Designing a minibinder against a DUF4387 domain-containing protein

The target is a DUF4387 domain-containing protein from Bacillota, and the sequence used here may be a single domain of it. The binding site is a set of strands with a short helical segment alongside, mixing aromatic and aliphatic side chains with charged ones.

Target sequence: MRLMDYAEVIRSKNASPFITTLDIFFSDGEKYQTVRDSEAITPQAIAELYKIPLEDVLGIWFVDECLGIKISFLKPVPSDDPTCADLYGAQQSSPLFELNID

Starting design, a helical minibinder of 89 residues: SDYKEIEILFKLLRKELRKKRAQLRRLEAKLNGGDEELRAEIERTQELIRSTERQRREVIREFRENGGDKEARKRIIKRLRYLIFDLVN

All structures and binding effects described here are calculated, and none is measured. Each design is made from the working design, the best one so far, and compared with it. Residues belong to the binder unless marked as the target's.

At the start, helix 3 supplies most of the interface. F85 lies against target D23, F25, V63, C66, G68, I69 and K70, with R81, Y82, I84 and the loop residue V88 packing nearby. K78 and D86 form salt bridges, and L12 on helix 1 meets target E65.

Y82Q, on helix 3, is predicted to bind much more weakly. The tyrosine rests against target F25, whereas the glutamine design cannot be placed on the target with confidence. A flexible amide is probably a poor substitute for an aromatic ring on that surface.

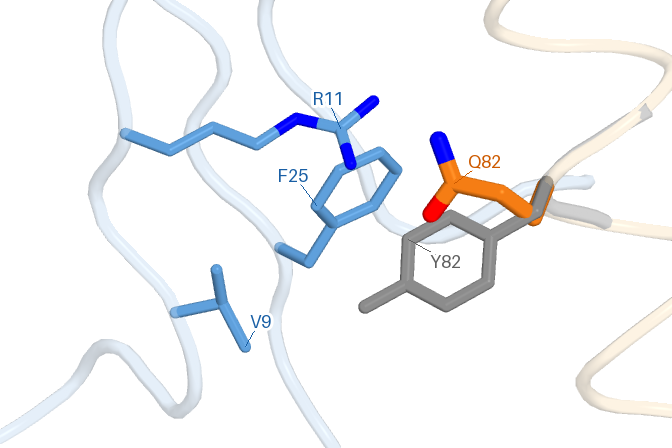
Y82Q overlaid on the earlier pose near target V9, R11 and F25, with the old side chain gray, the new one orange and target residues blue. In every panel, a dashed line is a polar contact in that particular model; only those that persist from model to model count as bonds in the text.

V88T, in the loop after helix 3, lowers predicted affinity. Valine packs against target W61 and V63, while threonine only grazes target V63 and K70. The two side chains are similar in shape, so the likely cost is a hydroxyl replacing a methyl on a nonpolar patch.

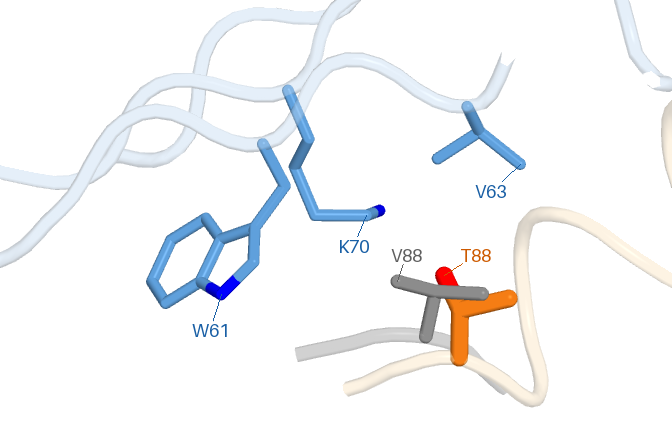
V88T with target W61, V63 and K70.

F85G is strongly disfavored by the calculation. Glycine keeps none of the ring's contacts, and the binder adopts a different pose. The edit removes the central side chain of the interface and may also loosen helix 3.

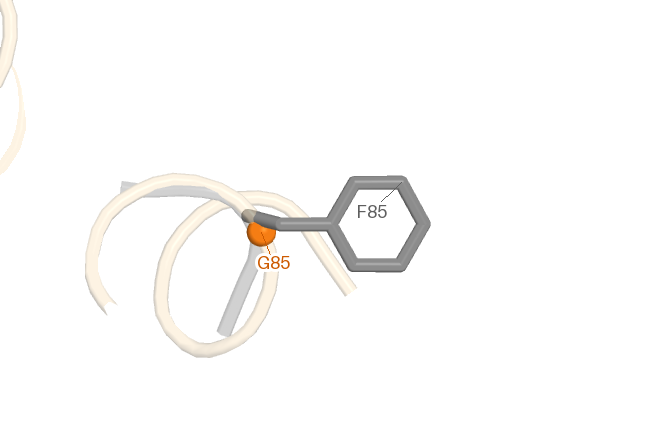
F85G, with the two binders overlaid.

With F85A and V88Y together, predicted affinity falls sharply. No reliable pose remains to replace the packing of F85 at the center and V88 on target W61 and V63. Alanine may leave a gap and tyrosine may crowd the loop, but their effects cannot be separated.

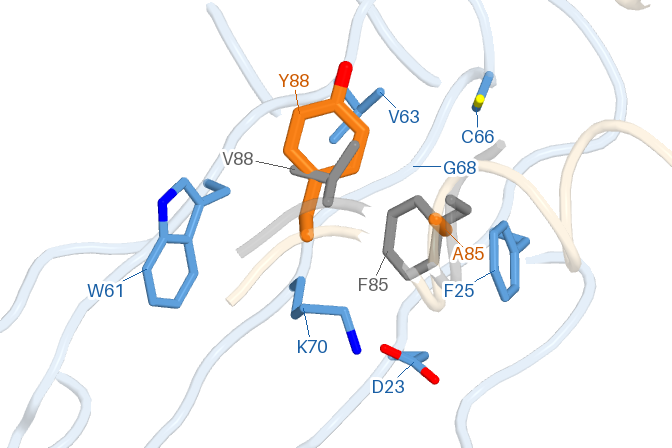
F85A and V88Y with target D23, F25, W61, V63, C66, G68 and K70.

R81I with F85L is predicted to be very harmful. R81 originally lies along target C66 and L67, beside F85, and the edited binder has no dependable placement. Both new side chains are hydrophobic, which suggests that nonpolar character alone is not enough for this pair of positions.

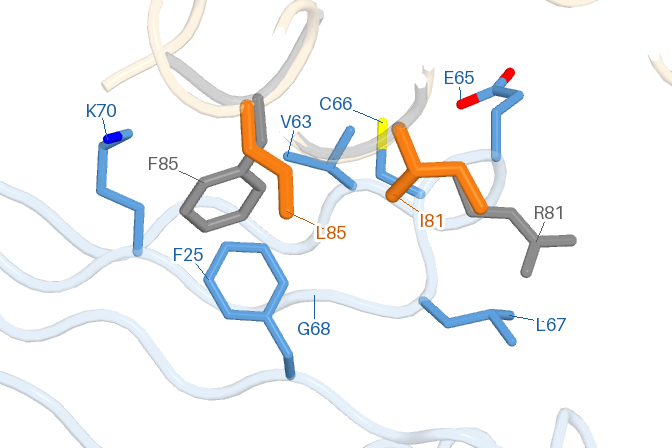
R81I and F85L overlaid on the earlier pose, with target F25, V63, E65, C66, L67, G68 and K70.

The design carrying R44L and R81A is predicted to bind more weakly. On helix 2, position 44 gives up a faint contact with target A15 and S16. A81 keeps target C66 but loses target L67, the pose shifts, and V88 leaves target V63. A longer side chain at 81 may help seat the helix, though either edit could be responsible.

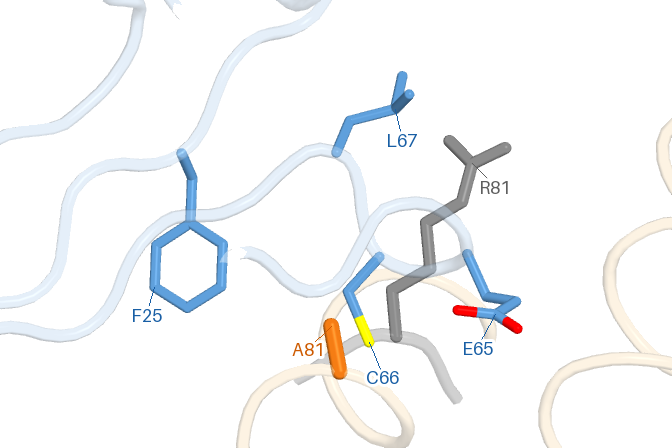
R81A with target F25, E65, C66 and L67.

K78V leaves predicted affinity about the same. The salt bridge from helix 3 to target E8 disappears, and valine finds no lasting contact. That ion pair seems to contribute little, as is common where water competes for the charges. The edit is not kept.

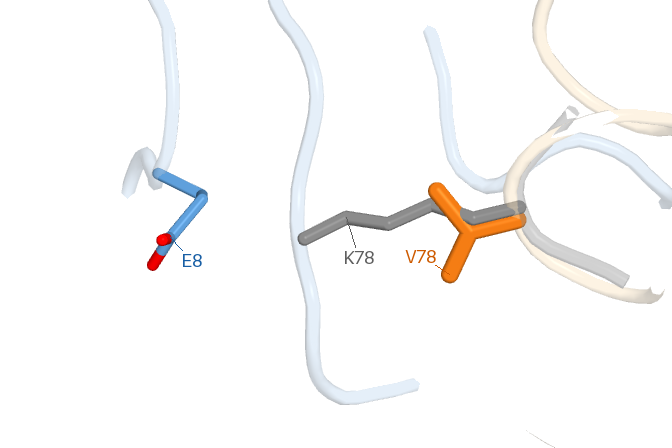
K78V with target E8.

The calculation strongly disfavors L9R combined with F85I. L9, on helix 1, only brushes target E65 beforehand, while F85 is extensively packed, and afterward the pose is uncertain. Isoleucine may fit the ring's space poorly, or arginine may disturb helix 1.

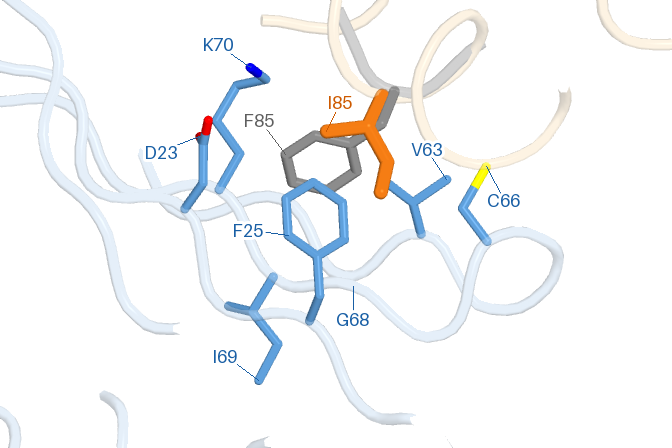
F85I overlaid on the earlier pose, with target D23, F25, V63, C66, G68, I69 and K70.

K19R with R81K is predicted to bind more tightly. Position 19, on helix 1, has no stable target contact in either form. K81 packs against target F25 and C66 and donates a hydrogen bond to the backbone of target C66, making it the likelier contributor, although it is not tested alone. Elsewhere, I8 gains target E65, Y82 gains target R11, and the V88 backbone hydrogen-bonds to target K70, while the K78 salt bridge and V88's packing on target V63 are lost. Both edits enter the working design.

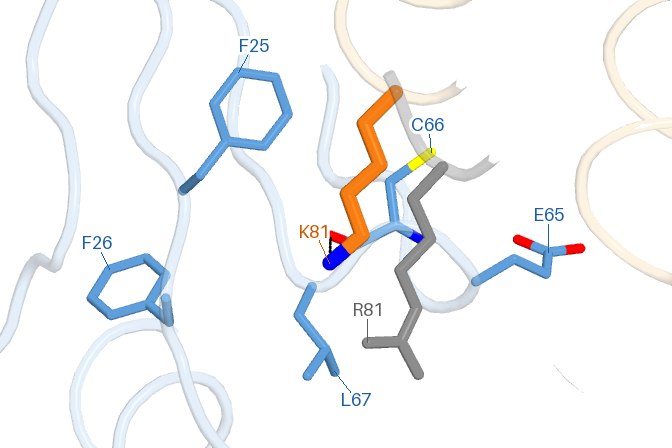
R81K with target F25, F26, E65, C66 and L67.

I8R and Y82D together cause a large fall in predicted affinity. In the working design I8 rests on target E65 and Y82 on target R11 and F25. With charges replacing both packing side chains, no convincing pose emerges.

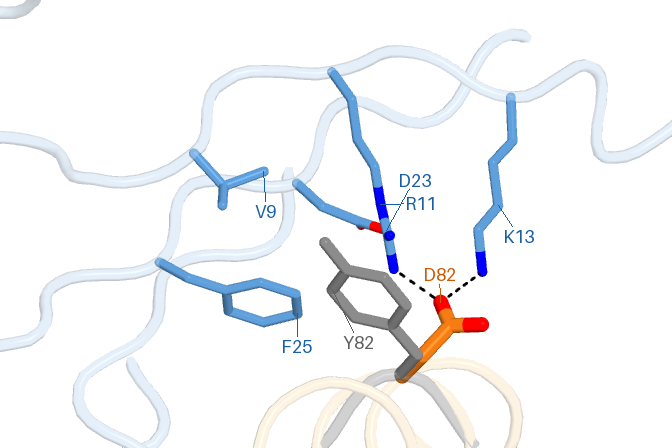
Y82D with target V9, R11, K13, D23 and F25.

Y82D alone is also predicted to bind far more weakly, so it needs no help from I8R. Aspartate forms a salt bridge with target R11, but the packing on target F25 goes, the pose shifts, and D86 loses its own bridge to target R11. One ion pair is simply traded for another. Together with Y82Q, this suggests that the ring is what matters here.

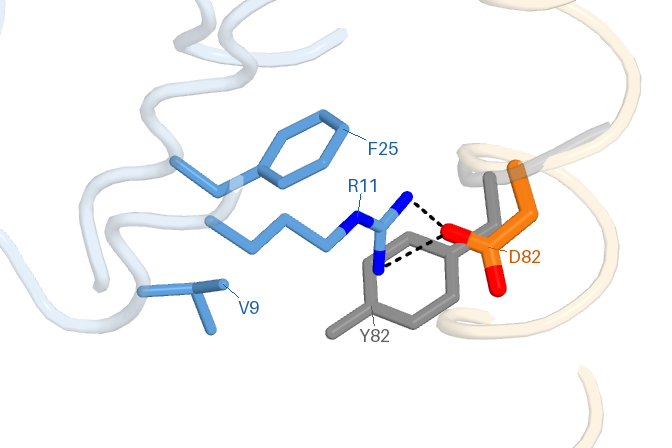
Y82D with target V9, R11 and F25.

On helix 1, L9E with L12I is predicted to be very harmful. L9 sits against target C66 and L12 lightly touches target V63, E65 and C66, but the edited design has no trustworthy pose. Such modest contacts do not readily explain so large an effect. Repulsion from target E65 or poorer packing within the binder are possibilities.

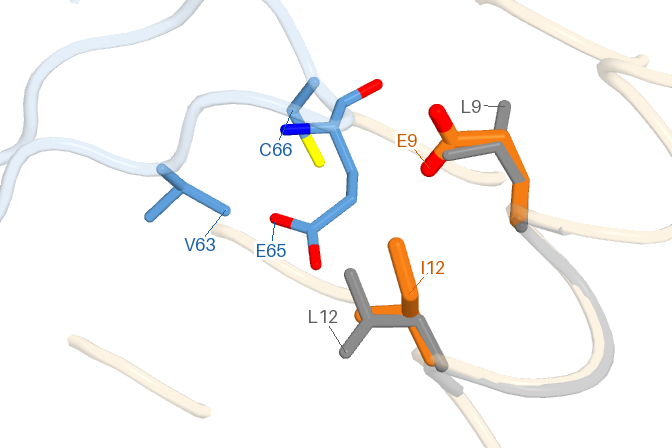
L9E and L12I overlaid on the earlier pose, with target V63, E65 and C66.

L9Y with F85V is predicted to be harmless, with about the same affinity. V85 retains target F25, V63, C66 and K70, and Y9 packs against target C66 while hydrogen-bonding to the backbone of target E65. K78 regains its salt bridge, and K81 and D86 add hydrogen bonds, while I8 leaves target E65 and N89 loses its backbone hydrogen bond to target W61. The gains may offset the smaller side chain, so a ring at 85 is not indispensable in every setting. Neither edit is kept.

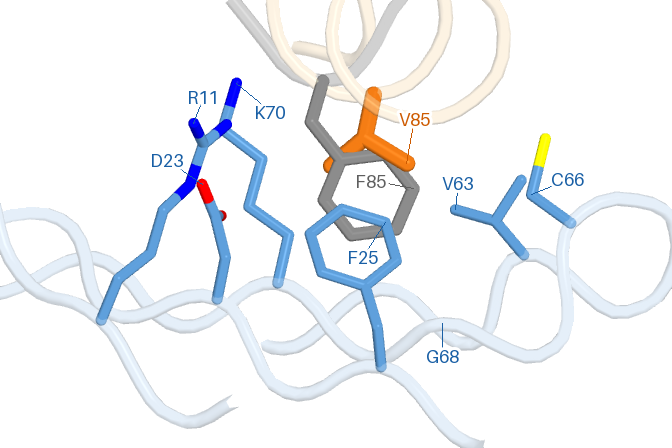
F85V with target R11, D23, F25, V63, C66, G68 and K70.

Pairing F85Y with D86N makes predicted affinity fall steeply, and the binder's placement becomes unreliable. Tyrosine adds a hydroxyl to a closely surrounded ring, and asparagine removes the charge that pairs with target R11 and K13. Either change could account for the result.

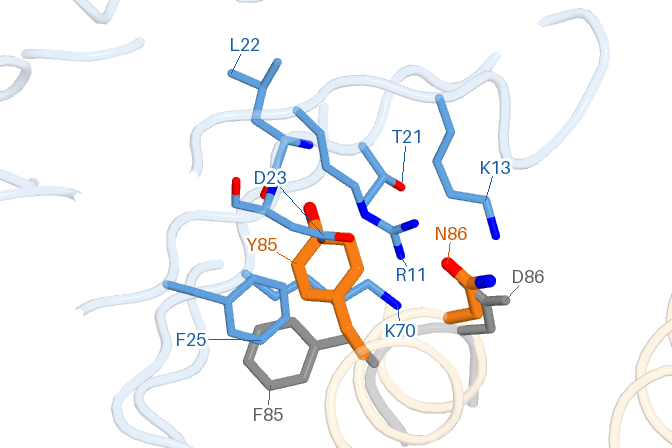
F85Y and D86N overlaid on the earlier pose, with target R11, K13, T21, L22, D23, F25 and K70.

L12R with F85E is heavily disfavored by the calculation. The binder takes another pose, in which neither new residue holds a target contact. Glutamate is probably ill suited to the largely nonpolar seat of F85, which also borders the acidic target D23, though L12R may share the cost.

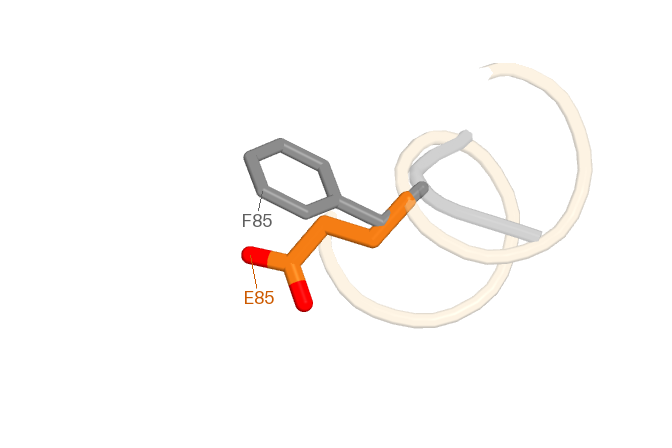
F85E, with the two binders overlaid.

With R44H and K78W, predicted affinity rises. Position 44 goes from no lasting contact to a light touch on target A15. K78 only grazes target V9 in the working design, whereas W78 lies against target E8, V9 and F25. The broad indole plausibly covers surface that lysine and valine do not, although the two edits are not tested separately. Both are carried forward.

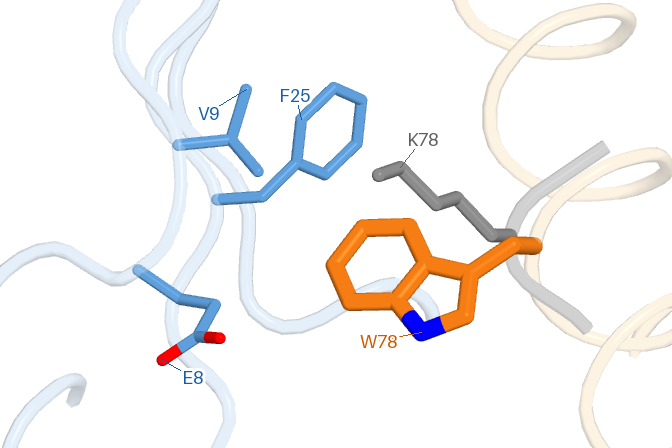
K78W with target E8, V9 and F25.

K81L with F85Q is predicted to bind much more weakly, and no clear pose is found. Leucine cannot make the lysine's hydrogen bond to the backbone of target C66, and glutamine puts a polar group where the central ring was. Both losses may contribute.

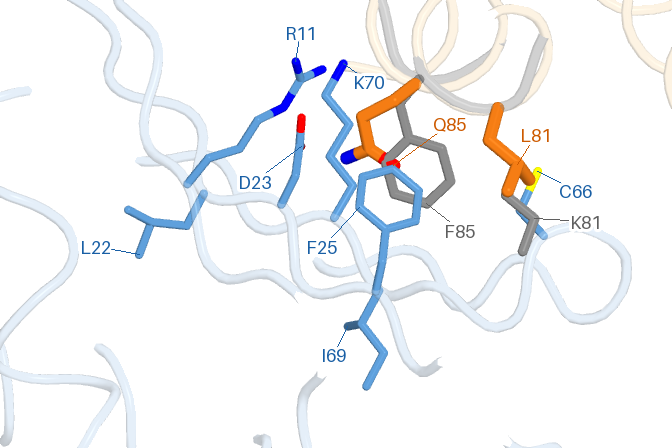
K81L and F85Q overlaid on the earlier pose, with target R11, L22, D23, F25, C66, I69 and K70.

L9F is disfavored by the calculation. Leucine only skims target E65 and C66, and phenylalanine packs more fully on target C66, but I8 loses target E65. The larger ring may gain its contact at the expense of its neighbor's fit.

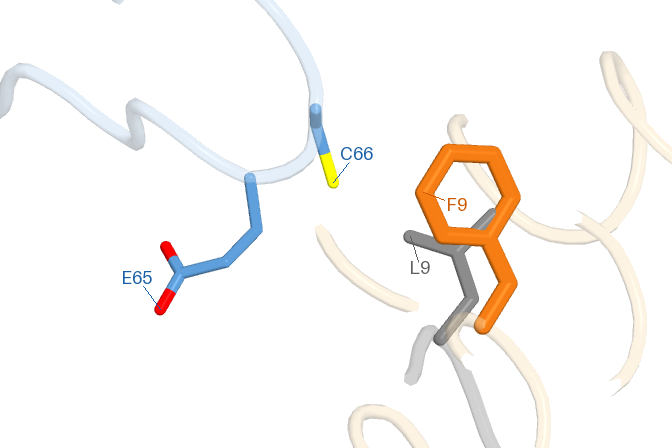
L9F with target E65 and C66.

N89G, at the binder's C terminus, is predicted to be helpful. Asparagine packs against target W61 and makes a backbone hydrogen bond to it, while glycine hardly reaches it. The contacts therefore do not explain the gain, though a more flexible end might let V88 settle better. The edit is kept.

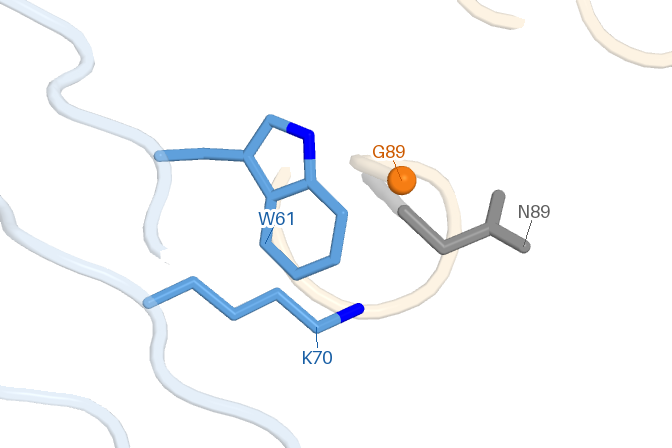
N89G with target W61 and K70.

The best design overall carries K19R, R44H, K78W, R81K and N89G. It is predicted to bind far more tightly than the starting design, and its interface is modelled with confidence.

Final design: SDYKEIEILFKLLRKELRRKRAQLRRLEAKLNGGDEELRAEIEHTQELIRSTERQRREVIREFRENGGDKEARKRIIWRLKYLIFDLVG

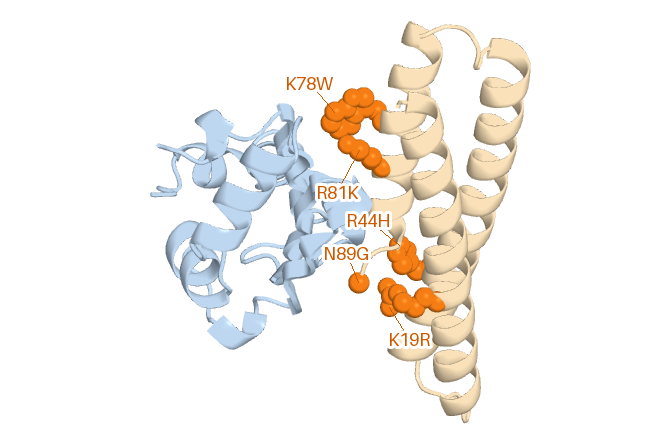
The final complex, with the target pale blue, the binder pale orange and the side chains that differ from the start as orange spheres.

The predictions favor a binder whose helix 3 covers the surface around target F25, V63 and C66. F85 sits at the center, with the aromatic Y82 on target R11 and F25 and the large W78 on target E8, V9 and F25. Lysine at 81 combines packing with a hydrogen bond to the backbone of target C66, and I84 packs against the same residue. At the edges, the favored design has the acidic D86 paired with target K13, the nonpolar V88 on target W61, V63 and K70, a terminal glycine, and I8 and L12 against target E65.

The predictions argue against glutamine or aspartate at 82, threonine at 88, glycine at 85 and phenylalanine at 9. Other replacements of F85 appear only in paired edits, and all are strongly disfavored except valine alongside L9Y, so phenylalanine is the safest choice. In these calculations, preserving the packing around target F25 appears to count for more than a salt bridge from position 78 or 82.